# Side-chain swaps in a minibinder against an Artemisia annua protein

The binder covers a largely helical surface of a reverse transcriptase zinc-binding domain-containing protein from Artemisia annua. Tryptophans and phenylalanines line this surface, with polar and charged residues around them.

Target sequence: MESLLCPCCNNNVEDSNHVLFTCNVALELWNIIEMWLDLHIPEFVNIADMFEWIDEHDGGSKQWRILNTTCVTVIWILWMYRNSVVFDGTTIKKHQLFDMVVLFSYNWFCNRNSKGRINWNAWMQNPRM

Starting binder, 76 residues: MSKEDIYKEIDKLNLEEAKKLMKDIFKDLGMYGDNSSEFPDEDFPPFDDEEILKIFLKLFVRIDPDIFKAAIKKIK

A model of the two together, with the target as the first chain:
């Protein structure tokens, strides 16, 4: 019988919204992202909440692209971490999640723009500045 | 091809086709490759939920729909 508990925290019933937004692993990562982006990020309960918040942000199209790219990357990395725990057990470590988000979001953002527009050091510190 | 057209094509895919699409996109972006230690090799962590994978594909379309247009043609 499949376990109903979240494999990442083992404390709550697993579903996608828990894994991405309300699990302690997710909450810790989102808190680091909030600090990285220097922006208050509400506690989303599902993907629709996240997109509504991104689309309501009034910083212009560049800020929209940054938030959309980074937030989608966060939930992708959390899901990959969940799969690593369920199927592989050791490949992705919890302490690597933020670095993975920074790297993957940089790759997404830079493939649409010249890499000379935003350098790696600036992205690492705060892509919104 | 509109974003809605891309979403419809994604909905038609089975699990293995959706995995292939995701791998092709990530490979084109340099986020998946032969020596990527940050991204697993071609044996992508198993997705056990076709619906979840398709949700992520649609989310990535939101970031960059143009890269998907070319990849969708290859699946046909």
């Amino acid at each position: 019988m499949e376990s109903l508990l979240c494999p990442c925290c083992n404390n709550n019933v697993e579903d996608s919204n828990h894994v991405l937004f309300t699990c302690n692993v997710a909450l810790e990562l989102w808190n680091i992202i909030e600090m990285w982006l220097d922006l208050h990020i509400p506690e989303f309960v599902n993907i629709a909440d996240m997109f509504e918040w991104i689309d309501e942000h009034d910083g212009g199209s560049k800020q929209w692209r940054i938030l959309n790219t980074t937030c989608v990357t966060v939930i992708w990395i959390l899901w990959m971490y969940r799969n690593s725990v369920v199927f592989d057990g050791t490949t992705i470590k919890k302490h690597q999640l933020f670095d993975m988000v920074v790297l993957f979001s940089y790759n997404w953002f830079c493939n649409r723009n010249s890499k000379g527009r935003i350098n790696w050091n600036a992205w690492m510190q705060n892509p919104r500045m | 091809m509109s974003k809605e057209d891309i979403y419809k094509e994604i909905d038609k895919l089975n699990l293995e086709e959706a995995k292939k699409l995701m791998k092709d996109i990530f490979k084109d972006l340099g986020m998946y490759g032969d020596n990527s230690s940050e991204f697993p090799d071609e044996d992508f962590p198993p997705f056990d939920d076709e619906e979840i994978l398709k949700i992520f594909l649609k989310l990535f379309v939101r970031i960059d729909p143009d890269i998907f247009k070319a990849a969708i043609k290859k699946i046909k």

All structures and outcomes here come from computation and remain unverified predictions. Swaps are always in the binder, and each trial is compared with the running best, initially the starting design.

## Trial 1: E38M, D48V and R62V

With E38M, D48V and R62V, predicted affinity falls sharply, and the binder cannot be placed reliably. Beforehand, loop residues Glu38 and Asp48 touch target Leu103 and Phe87. Asp48 also forms a salt bridge with target Arg82, as Arg62 in helix 3 does with target Asp55. Nonpolar replacements can make neither bridge, which may explain the loss.

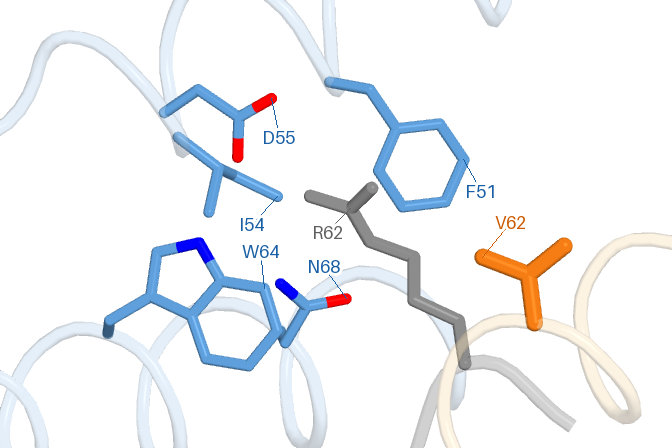
R62V near target Phe51, Asp55 and Asn68, with the old side chain gray, the new one orange and target residues blue. Dashes in these pictures mark polar contacts in a single prediction; the description keeps to bonds found in a majority of the models.

## Trial 2: P46L and F56K

P46L with F56K comes out behind in the prediction, leaving the binding mode uncertain. The original loop Pro46 meets target Phe87, while Phe56 in helix 3 rests against target Ile75, Trp76 and Trp79. A charged lysine probably suits that nonpolar patch poorly.

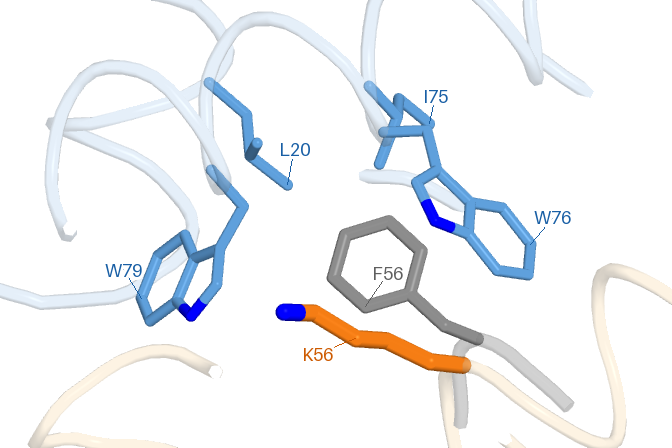
F56K beside target Ile75, Trp76 and Trp79.

## Trial 3: F44R and F60M

The F44R and F60M variant is expected to be a weaker binder, again without a dependable placement. Loop Phe44 and helix 3 Phe60 both contact target Trp76, and Phe60 also reaches Val72 and Trp108. Removing both rings may leave this aromatic surface poorly covered.

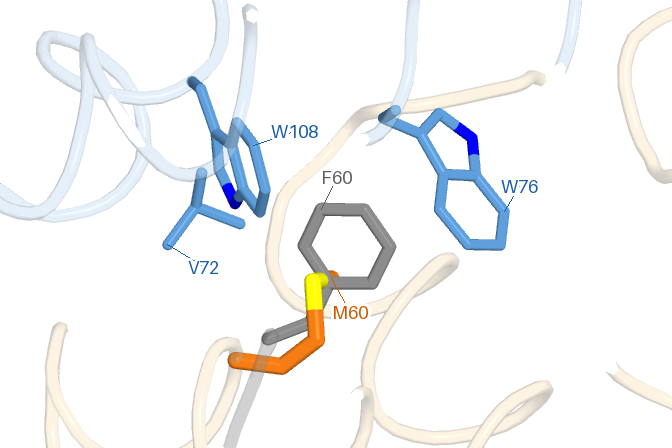
F60M with target Val72, Trp76 and Trp108.

## Trial 4: I55E and I63V

I55E and I63V, both in helix 3, bring a predicted gain. Ile55 only grazes target Ile47, and Glu55 has no lasting partner. The smaller Val63 gives up target Thr69 and Val72, keeps Trp108, meets Asn68 and hydrogen-bonds through its backbone to Arg65. Binder Asp64 gains a hydrogen bond to Trp108, suggesting a better seat for the helix end, although Asp48 loses its salt bridge. Both swaps are carried forward.

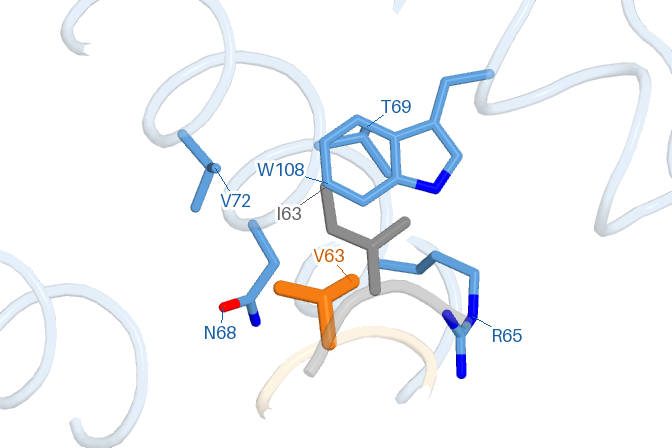
I63V among target Arg65, Asn68, Thr69, Val72 and Trp108.

## Trial 5: F26S and D66F

F26S and D66F produce a large predicted loss. In helix 2, polar Ser26 loses the contact Phe26 makes with target Trp76. In helix 4, Asp66 brushes target Arg112, but Phe66 finds no steady partner. The hydrogen bonds gained in trial 4 also vanish, so the damage appears to spread beyond the swapped sites.

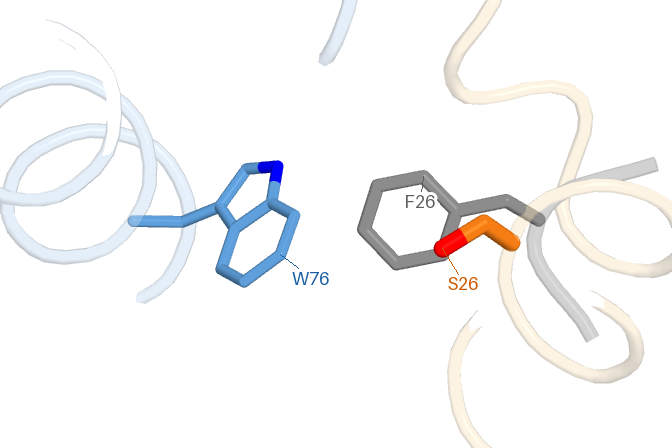
F26S next to target Trp76.

## Trial 6: G30L and G33Q

Predicted affinity falls with the loop swaps G30L and G33Q. Gln33 reaches target Asn107, where Gly33 has no partner, but Leu30 loses Gly30's backbone hydrogen bond to that residue. Binder Met31 also leaves target Phe104 and Trp108. The loop may depend on glycine's flexibility to lie against the target.

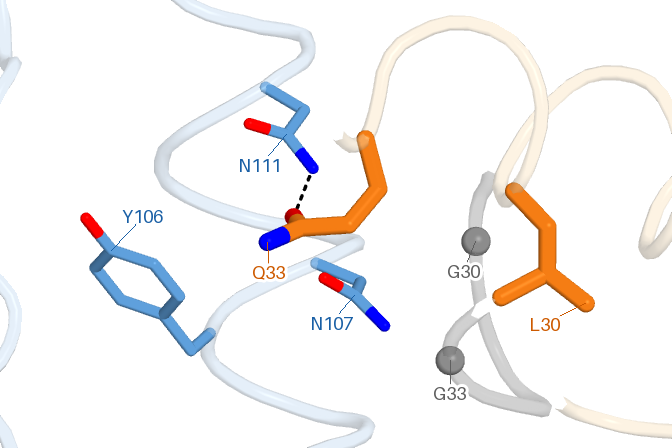
G30L and G33Q near target Tyr106, Asn107 and Asn111, with the old binder laid onto the new pose.

## Trial 7: G33N and D64E

G33N with D64E comes out ahead in the prediction. Position 33 stays without a regular partner. In the loop after helix 3, Glu64 keeps aspartate's salt bridge to target Arg112 and hydrogen bond to Trp108, and adds a bridge to Arg65. Its extra methylene plausibly lets one carboxylate reach both arginines. The pair joins the running best.

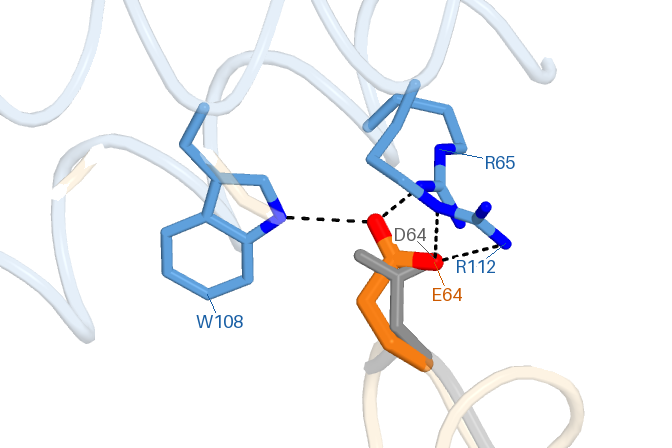
D64E with target Arg65, Trp108 and Arg112.

## Trial 8: I52Y and E64V

I52Y and E64V give what is expected to be a much weaker binder, with no reliable bound arrangement. Valine cannot supply Glu64's salt bridges or side-chain hydrogen bond. Tyrosine may also be too bulky where Ile52, in helix 3, meets target Trp79.

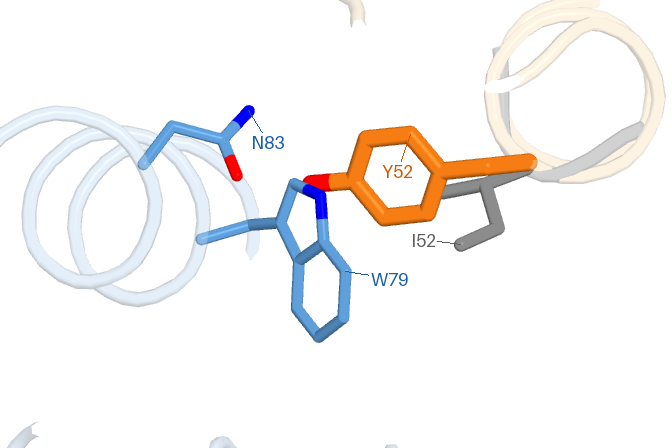
I52Y near target Trp79 and Asn83, with the variant laid onto the earlier design's pose.

## Trial 9: F47N and F56L

F47N and F56L leave predicted affinity about level. Loop Phe47 contacts target Trp76 and Trp79, whereas Asn47 merely skims Asn83. Leu56 retains only Trp79 of its predecessor's partners, while binder Leu59 picks up target Ile75. Neither ring seems essential here, but the swaps are not kept.

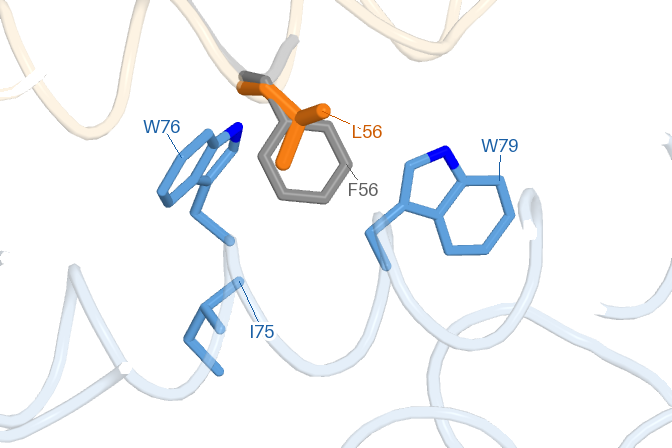
F56L facing target Ile75, Trp76 and Trp79.

## Trial 10: F26V, D28N and P46G

Predicted affinity rises with F26V, D28N and P46G. In helix 2, Val26 preserves a nonpolar contact with target Trp76, and Asn28 turns a glancing contact with target Asn111 into a backbone hydrogen bond. Gly46 loses proline's contacts, by now with target Met80 and Asn83. Gains and losses elsewhere are mixed, so the contacts offer no clear cause. All three swaps are kept.

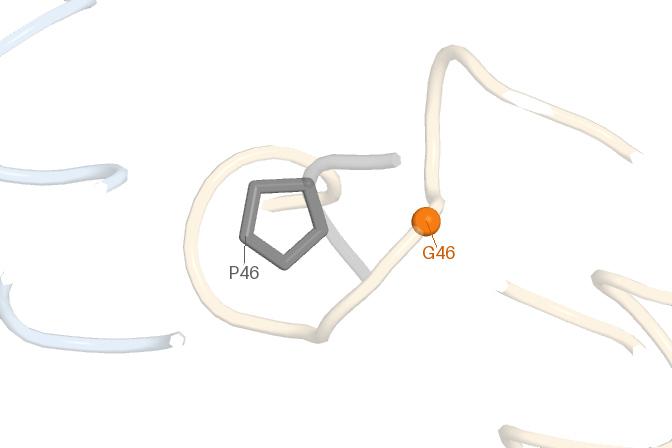
P46G with the old binder laid onto the new pose and no target residue close enough to draw.

## Trial 11: K27E and D43Y

The K27E and D43Y variant is expected to be a stronger binder. Position 27 in helix 2 has no steady partner before or after. Loop Asp43 touches only target Met80, but Tyr43 lies against Ser84, Asp88, Thr91 and Ile92. It hydrogen-bonds to Asp88 and Thr91 and, through the backbone, to Asn83. A ring tipped with a hydroxyl plausibly suits this partly polar patch. This variant becomes the running best.

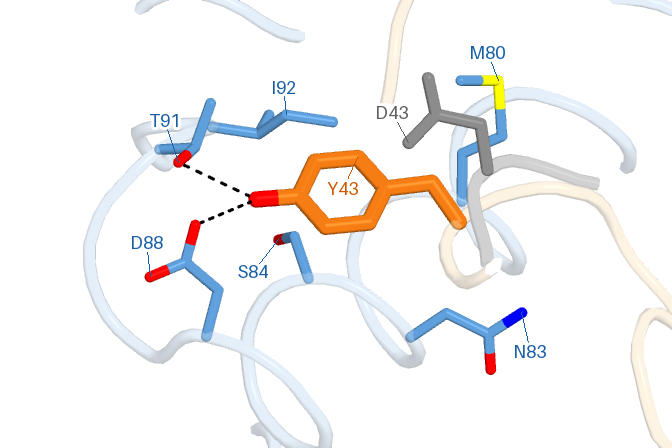
D43Y with target Met80, Asn83, Ser84, Asp88, Thr91 and Ile92.

## Trial 12: N33M, E42K and D48I

The loop swaps N33M, E42K and D48I yield a predicted loss. Met33 firms up a faint contact with target Phe104, while Ile48 loses one with Phe87. Lys42 gains a salt bridge to target Asp88 but drops Glu42's Phe87 contact and backbone hydrogen bond to Asn83. Binder Phe39 and Tyr43 also lose contacts, suggesting a disturbed loop.

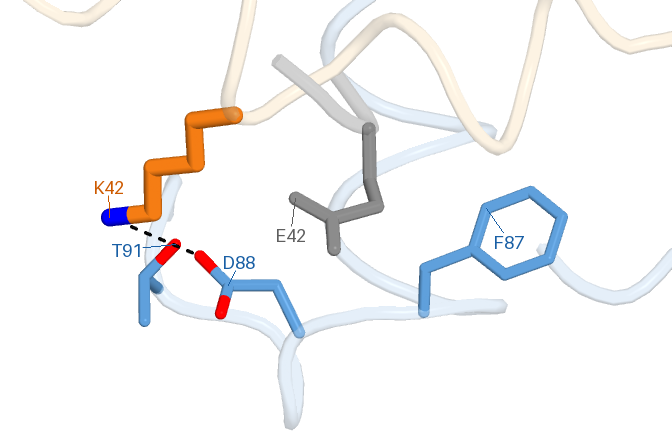
E42K near target Phe87, Asp88 and Thr91.

## Trial 13: F56L and L59A

F56L and L59A, both in helix 3, come out behind in the prediction. Leu56 loses target Trp76, and Ala59 exchanges target Ile47 for Val72 while keeping Phe51. Since F56L is tolerated in trial 9, alanine's small size is the likelier problem, though the backgrounds differ.

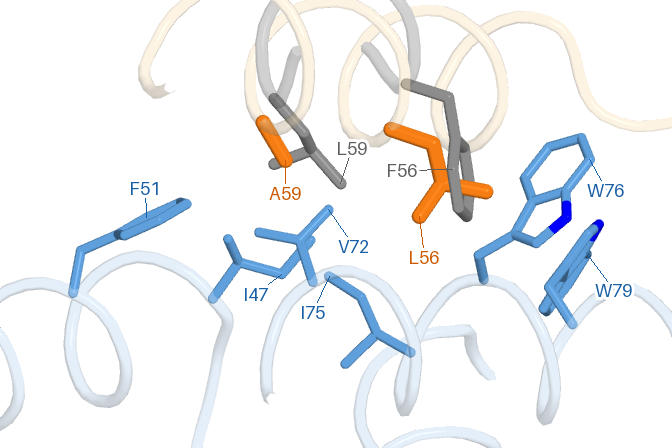
F56L and L59A against target Ile47, Phe51, Val72, Ile75, Trp76 and Trp79.

## Trial 14: F44T and F47N

Predicted affinity is essentially unchanged by the loop swaps F44T and F47N. Like Phe44, Thr44 touches target Trp76 and makes a backbone hydrogen bond to Asn83. Position 47 is now away from the target with either side chain. These preserved contacts fit the outcome, and the running best stands.

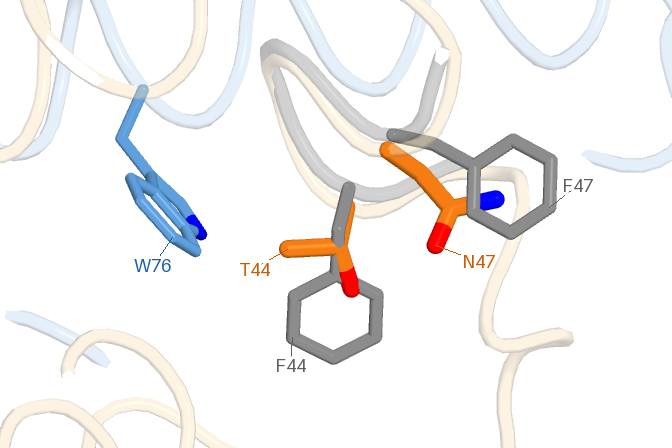
F44T and F47N, shown with target Trp76.

## Trial 15: M31L and E42K

With the loop swaps M31L and E42K, the design is expected to be a weaker binder. Leu31 keeps target Trp76 and Trp108 but trades Thr73 for Phe104, perhaps fitting less well than unbranched methionine. Lys42 again gains the Asp88 salt bridge and loses the backbone bond to Asn83.

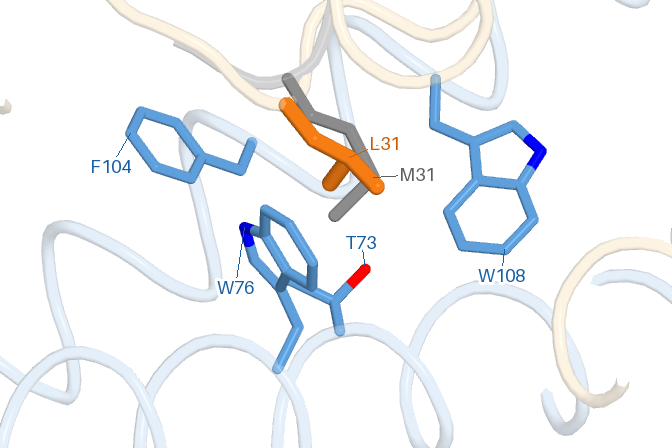
M31L among target Thr73, Trp76, Phe104 and Trp108.

## Trial 16: V26L, F44T and L59A

Predicted affinity falls with V26L, F44T and L59A. Leu26 maintains contact with target Trp76, but Thr44 now loses it, and binder Asn28 loses its bond to target Asn111. Ala59 again lets go of target Ile47, further hinting that this site needs more nonpolar bulk.

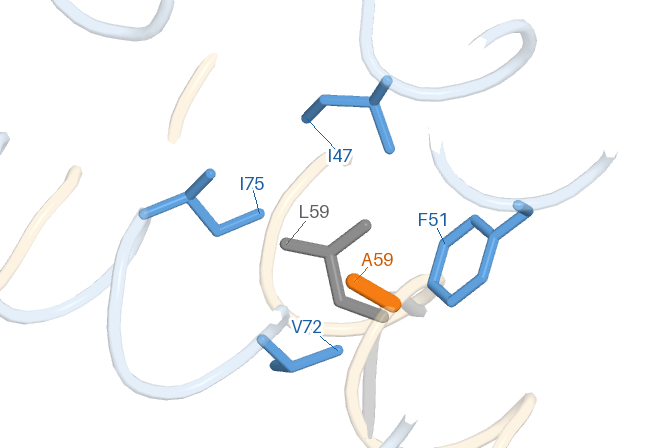
L59A near target Ile47, Phe51, Val72 and Ile75.

## What the predictions favor

The best design overall comes from trial 11. It carries F26V, K27E, D28N, G33N, D43Y, P46G, I55E, I63V and D64E, has a confidently modelled interface, and is expected to be a much stronger binder than the start.

Final binder: MSKEDIYKEIDKLNLEEAKKLMKDIVENLGMYNDNSSEFPDEYFPGFDDEEILKEFLKLFVRVEPDIFKAAIKKIK

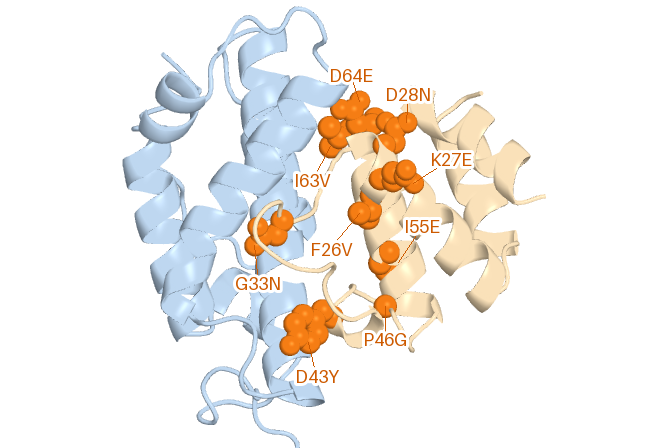
The final complex, with the target pale blue, the binder pale orange and side chains that differ from the start as orange spheres.

No swap is tested alone, so preferences at single positions are inferences. The predictions favor nonpolar cover over target Trp76, Trp79 and Trp108, supplied by binder Met22, Val26, Leu29, Met31, Pro45, Ile52, Phe56, Phe60 and Val63. They also favor a leucine-sized side chain at binder position 59, against target Ile47 and Phe51.

Around this core, they favor binder Glu64 between target Arg65 and Arg112, Tyr43 beside target Asp88 and Thr91, and Arg62 opposite target Asp55. Backbone hydrogen bonds from binder positions 28–30 and 42–44 hold the edges, with glycine preferred at 30.

The changes to avoid, as modelled, are serine at binder position 26, lysine at 56, alanine at 59 and valine at 62 or 64. Lysine at 42 is also disfavored: despite its new salt bridge, both variants carrying it come out behind in the prediction.